# Antibody Fv design against a PPOX class F420-dependent oxidoreductase

The target was a PPOX class F420-dependent oxidoreductase from Nitrososphaerota.

Target sequence: MSADIRQFNDARYINLETFKKNGKSVFTPVWFVIENSFIFVVTRAVTGKVKRVRNNPNVRIVPSGFRGEPKGTWIGGIAEILNPADSTRIMHLRNRKYGLQAKLASLLTMRKGKYVVLSIKVI

Starting Fv, numbered sequentially along each chain: VH: EVQLQQSGAELVRPGASVKLSCTTSGFTSSLDVVHWVKQRPEQGLEWIGRLLIVIRIAKYDPKFQGKATITVDTSSNTAYLHLSSLTSEDTAVYYCDGLTLDDNNIYWGPGTSVTVSS VL: DIVMTQSPSSLTVTTGEKVTMTCKSSQSLYSEDFKEELLTWYQQKPGQSPKLLIYWADERKSGVPDRFTGSGSGTDFTLSISGVQAEDLAVYYCQNFNDDPLTFGAGTKLELK

In silico complex, binder last:
């Protein structure tokens, strides 16, 4: 595990930088889990961050507070959408990490849509 | 971390109404959900209902429909429990508890004693 | 409504003993969305408000001693305390966190001999 990814081991949140077609940055505070030196983000399929990753898989991430305030060094990564068959394990890791927060988030969403998992390989 | 404060003890007559308050203080956040819980003397906990604060959606145990109403004043970070048509069966301690998206905990207030007496 | 049944209603033990108490729900508390059993356990010491002890049947809240262990699945759940201490005197409640209303069990009172 590289020294750069080690900053995420004790972090609870990340700020995820994704890019619009015109190259403009969008910063999204997100929940994440780490497995096997990959960073995973569970999110709804019909969100801007997923659309942007489909168009441009280059991303940047930094450990952050809940609202996205950076608490480390920004690093680059390549994001891809994980095959649905593999997402169950990641969903379990996310729900155990966030527990009651994850239940609360599910109550607060007004729509029930498909989840996808973004897999981020750091470099 | 979040701290909950609740209003003081109430001594009220049968048939009256009462409004109990639950105020958050702490380092960063108001609650995202508040629950209210009743505990009669020497008895267990009864869930009254909850309010999803941002979207203002409430749910109640059927036993408390018509008895209890949960409201919020977000400008003061205060949730309220309104109890109407009080009887001796409403004599209890009333707790607020709540959750925030900011951390992984359920925060409990200290409780408010309500005594319904003629 | 999901009915939560706790047993026994009370226990008297000596310091250092292992205690086991149960909670049964009238319906499964397993959530497909979470792949977890959505049950919480609370400790209420005399004169105090309840405190969260365990969520999702087996996850200790931060700061809860290792002697507290939650287990179970579906409709049958257990709270165990290995090596009971004096500060563990309390009533223990389970709560359905899967479906509204979020009903509580009647509690198990733990007393020391």

Every structure and binding outcome here was computed rather than measured.

## Heavy CDR3 and the flanking loops

The first variant carried heavy N104L and light E59D; predicted affinity fell far below that of the starting design, which remained the reference. Heavy Asn104 had hydrogen-bonded to the backbone of target Leu100 and rested against Gln101, while light Glu59 had formed a salt bridge with target Arg96. Leucine cannot make that side-chain hydrogen bond and aspartate has less reach, but the variant could not be placed reliably, so these explanations are inferences.

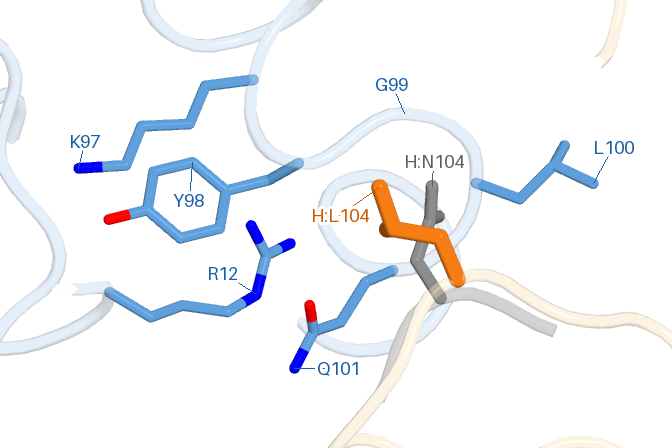
Heavy N104L near target Gly99, Leu100 and Gln101, with the old side chain gray, the new one orange and target residues blue. Only one of the repeated predictions is pictured each time, with dashes for its possible hydrogen bonds; a bond that most other predictions lack is treated as absent in the text.

The short version for heavy L52I with light F34S: likely worse binding. Heavy Ile52 only grazed target Leu107 and Leu108, where leucine had packed. Light Ser34 kept the backbone hydrogen bond to target Asn95 but lost the ring's contacts with Ala102, Lys103 and Ser106. Thinner hydrophobic packing probably hurt, and heavy CDR3 also lost contacts with target Tyr13, Phe66 and Arg67.

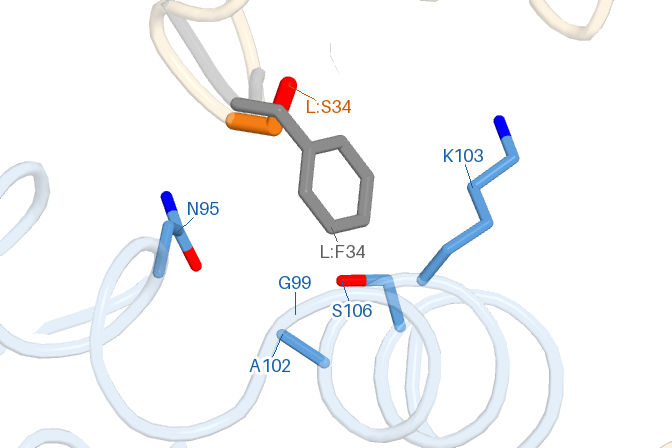
Light F34S beside target Asn95, Ala102, Lys103 and Ser106.

Under heavy N104W and N105D, modelled affinity went down sharply, and no dependable binding pose emerged. Heavy Asn105 had only brushed target Leu100. Replacing its neighbour's small, hydrogen-bonding amide with a bulky indole was a plausible cause, although the added charge may also have mattered.

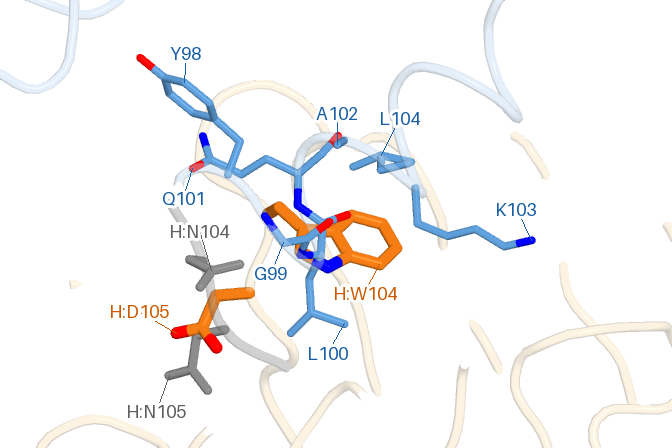
Heavy N104W and N105D, laid onto the earlier design's pose, near target Tyr98 through Leu104.

## Around the target's Leu100–Leu108 helix

Taken together, heavy I55Y and light F97W were predicted to tighten binding, and this variant became the reference. Heavy Ile55 had scarcely reached target Leu108, whereas tyrosine hydrogen-bonded to its backbone and lay against both Leu108 and Met110. Light Trp97 kept phenylalanine's packing against target Lys103 and added a backbone hydrogen bond to it. Either mutation could have supplied the gain.

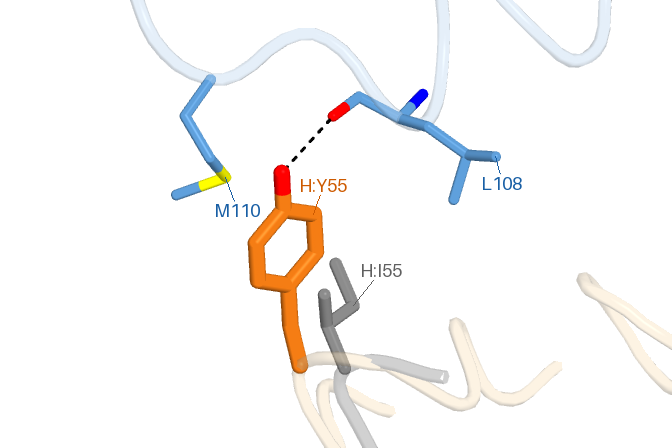
Heavy I55Y beside target Leu108 and Met110.

Once heavy D32E and N104I were in the sequence, expected affinity was lower. Heavy Glu32 touched target Leu104 and Leu108 just as aspartate had. Heavy Ile104 lay against target Tyr98 and Gly99, without the hydrogen bond to Leu100 or the contact with Gln101, again suggesting that this site suited asparagine's polar amide.

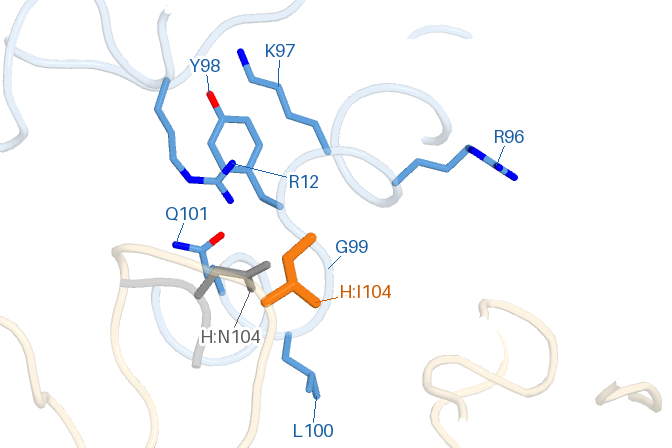
Heavy N104I among target Tyr98, Gly99, Leu100 and Gln101.

The next variant combined heavy L101R, N104W and N105V with light F34Y; computed affinity decreased greatly relative to the reference. No trustworthy pose was available to explain why. Heavy Leu101 had sat against target Leu104, Ala105 and Leu108, a nonpolar patch presumably ill suited to arginine. The amide of heavy Asn104 was also gone, and light Tyr34 added a hydroxyl to a ring that had packed against the target.

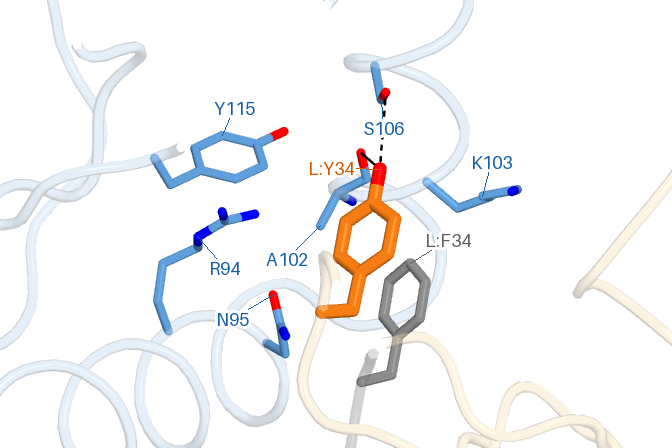
Light F34Y near target Asn95, Ala102, Lys103 and Ser106.

## Light CDR1 and its surroundings

For heavy V34I and D102F with light D33E and F34L, the prediction was better binding, and all were carried into the reference. Light Asp33 had made a backbone hydrogen bond to target Asn95. The longer glutamate formed a salt bridge with target Arg44, hydrogen-bonded to Ser106 and leaned on Tyr115. Light Leu34 retained the ring's packing against target Asn95 and Lys103, though not Ala102 or Ser106, and made a backbone hydrogen bond to Asn95.

Heavy Phe102 met target Phe66 and Arg67, where aspartate had met only Phe66, while heavy position 34 had no lasting target contact before or after. Longer acidic reach and added aromatic surface were both plausible contributors.

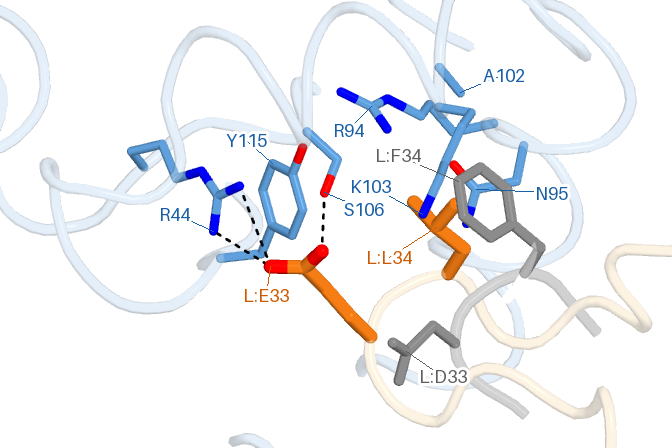
Light F34L and D33E with target Arg44, Asn95, Lys103, Ser106 and Tyr115.

Under heavy D32S and light K35V, predicted affinity held about steady, and the reference was kept. Heavy Ser32 still touched target Leu104 but no longer Leu108. Light Val35 preserved lysine's contact with target Thr88 and added packing and a backbone hydrogen bond at His92. These changes may have cancelled, or simply mattered little.

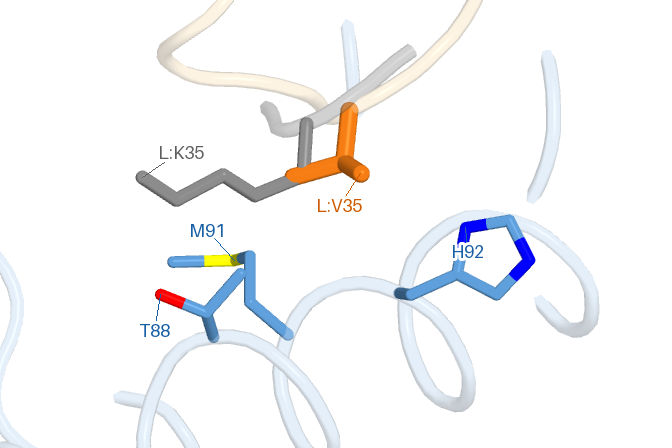
Light K35V beside target Thr88, Met91 and His92.

As a set, heavy V33I and N104S with light L34Y and D58P were expected to bind far less tightly than the reference. Heavy Ser104 hydrogen-bonded to the backbone of target Tyr98 instead of Leu100, and light Pro58 gave up the salt bridge to target Arg96. Light Tyr34 reached target Ala102 but lost the backbone hydrogen bond to Asn95. These polar losses apparently outweighed the extra packing, which included heavy Ile33 against target Leu107.

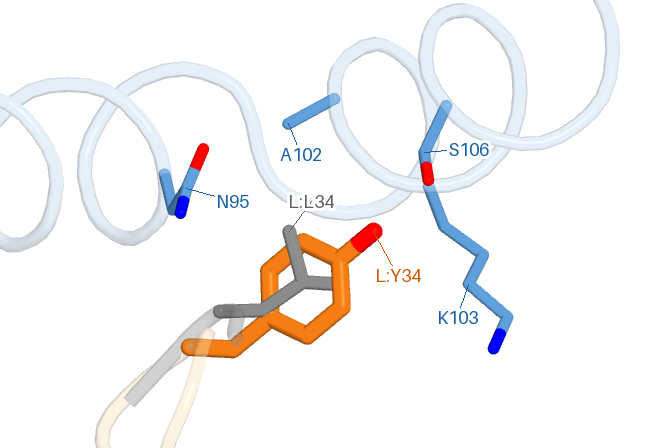
Light L34Y, with the old binder laid onto the new pose, near target Asn95, Ala102, Lys103 and Ser106.

With light L34N and E59S in place, modelled affinity was lower. Light Asn34 kept the backbone hydrogen bond to target Asn95 but lost leucine's packing against Asn95 and Lys103. Light Ser59, short and neutral, could not maintain the salt bridge to target Arg96. The bridge between light Glu33 and target Arg44 also vanished, so both packing and charge pairing probably suffered.

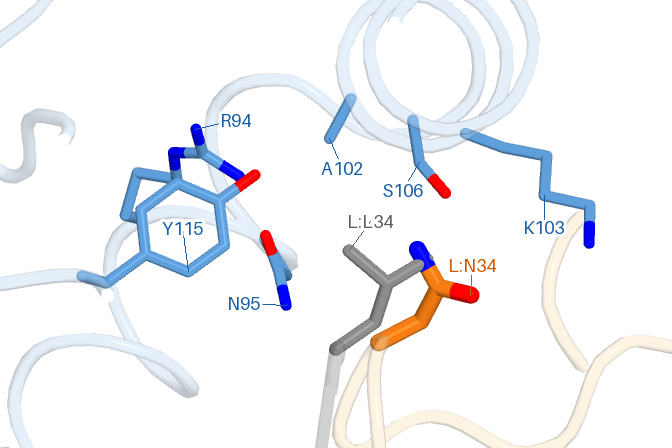
Light L34N near target Asn95, Lys103, Ser106 and Tyr115.

## The hydrophobic centre and light-chain rim

Heavy L99M was paired with light P101V; predicted affinity increased, making this variant the reference. Heavy Leu99 had only skimmed target Leu100 and Leu104, and the longer, flexible methionine settled against both. Heavy Arg50 and Leu52 gained contact with target Leu107, while light Leu34 moved its packing from target Asn95 and Lys103 to Ser106. Better filling of the centre was a reasonable explanation, but light position 101, without a persistent target contact in either form, could have acted indirectly.

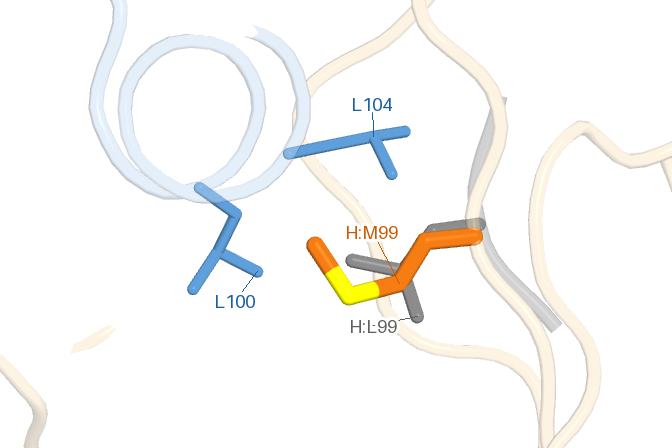
Heavy L99M with target Leu100 and Leu104.

In short, heavy D32T and R50T with light E36D and Y55F gave worse predicted binding. Heavy Thr32 lost aspartate's packing against target Leu104 and Leu108, and heavy Thr50 no longer reached target Leu107. Light Asp36 traded hydrogen bonds to target His92 and Asn95 for a salt bridge with Arg96, while light Phe55 covered target Gly99 and Leu100 as tyrosine had. The new charge pair seemingly could not make up for the losses.

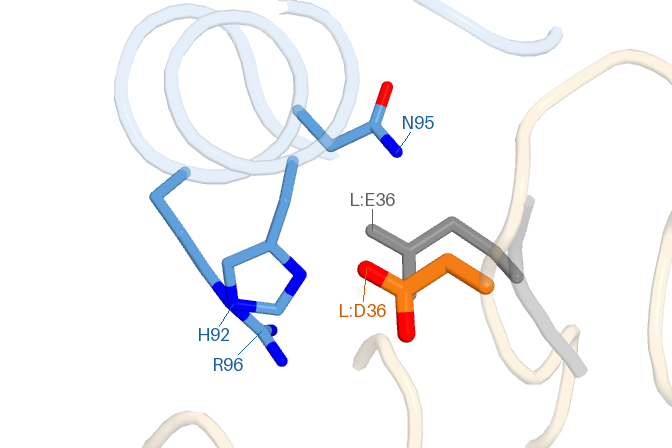
Light E36D among target His92, Asn95 and Arg96.

Under heavy D103T with light E33S, Y55D and W56Q, computed affinity dropped steeply. Light Ser33 lost glutamate's contacts with target Arg44, Ser106 and Tyr115. Light Asp55 put a charge instead of a ring against target Leu100, and light Gln56 exchanged tryptophan's packing against target Asn95 and Lys103 for packing and a hydrogen bond at Gly99. Heavy Thr103 gained a backbone hydrogen bond to target Gln101, but heavy Asn104 lost its bond to target Leu100. The damage was probably shared among several mutations.

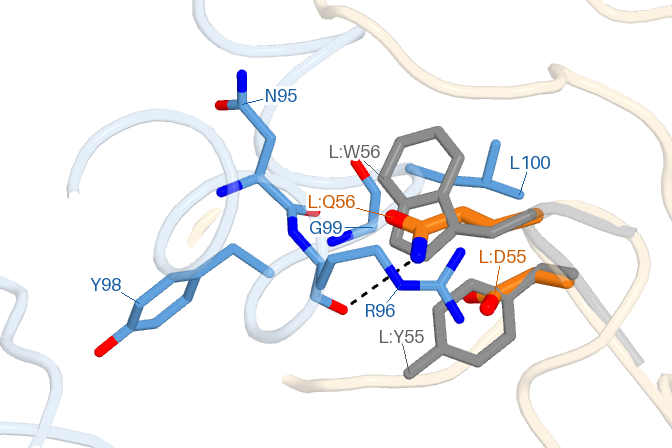
Light W56Q and Y55D, with the old binder laid onto the new pose, near target Asn95, Gly99 and Leu100.

The variant with light K35V and W97F was predicted to bind about as tightly as the reference, and was not carried forward. Light Val35 still lay against target Thr88 and Met91, though without lysine's backbone hydrogen bond to His92. Light Phe97 reproduced tryptophan's contacts with target Leu100 and Lys103, including the backbone hydrogen bond, suggesting that either ring could serve here.

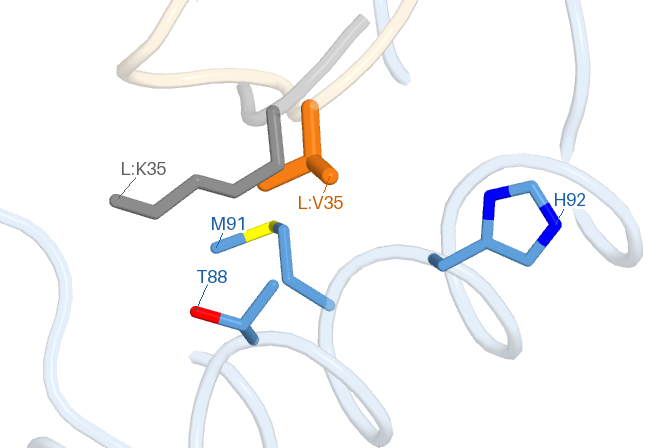
Light K35V with target Thr88, Met91 and His92.

## The whole interface

The best design carried heavy V34I, I55Y, L99M and D102F with light D33E, F34L, F97W and P101V. Its predicted binding was far better than the starting design's, and its interface was modelled with confidence.

Final Fv: VH: EVQLQQSGAELVRPGASVKLSCTTSGFTSSLDVIHWVKQRPEQGLEWIGRLLIVYRIAKYDPKFQGKATITVDTSSNTAYLHLSSLTSEDTAVYYCDGMTLFDNNIYWGPGTSVTVSS VL: DIVMTQSPSSLTVTTGEKVTMTCKSSQSLYSEELKEELLTWYQQKPGQSPKLLIYWADERKSGVPDRFTGSGSGTDFTLSISGVQAEDLAVYYCQNWNDDVLTFGAGTKLELK

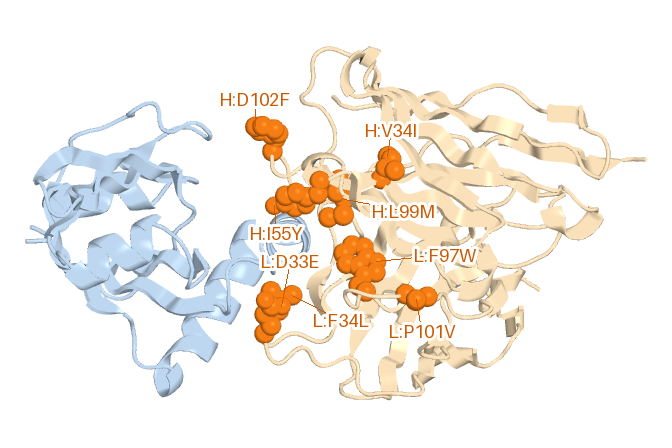
The final complex, with the target pale blue, the binder pale orange and side chains that differ from the start as orange spheres.

Because mutations always came in groups, the preferences at single positions are inferences. The predictions favored broad hydrophobic cover over target Leu100, Leu104, Leu107 and Leu108, supplied by heavy Val33, Leu52, Tyr55, Met99, Leu101 and Ile106, with heavy Phe102 against target Phe66. Aromatic rings at light 55, 56 and 97 suited the surface around target Leu100 and Lys103, and light 34 did best as leucine or phenylalanine.

At the rim, the predictions favored acidic side chains with enough reach: light Glu33 for target Arg44, light Glu36 for target His92 and Asn95, and light Asp58 and Glu59 for target Arg96. Light 35 tolerated lysine or valine.

The most consistent preference was for heavy Asn104, hydrogen-bonded to the backbone of target Leu100, since every variant that replaced it was predicted to bind worse. The predictions also disfavored shortening or neutralizing the rim's acids, putting serine, asparagine or tyrosine at light 34, and placing charges at heavy 101 or light 55 against the target's leucines.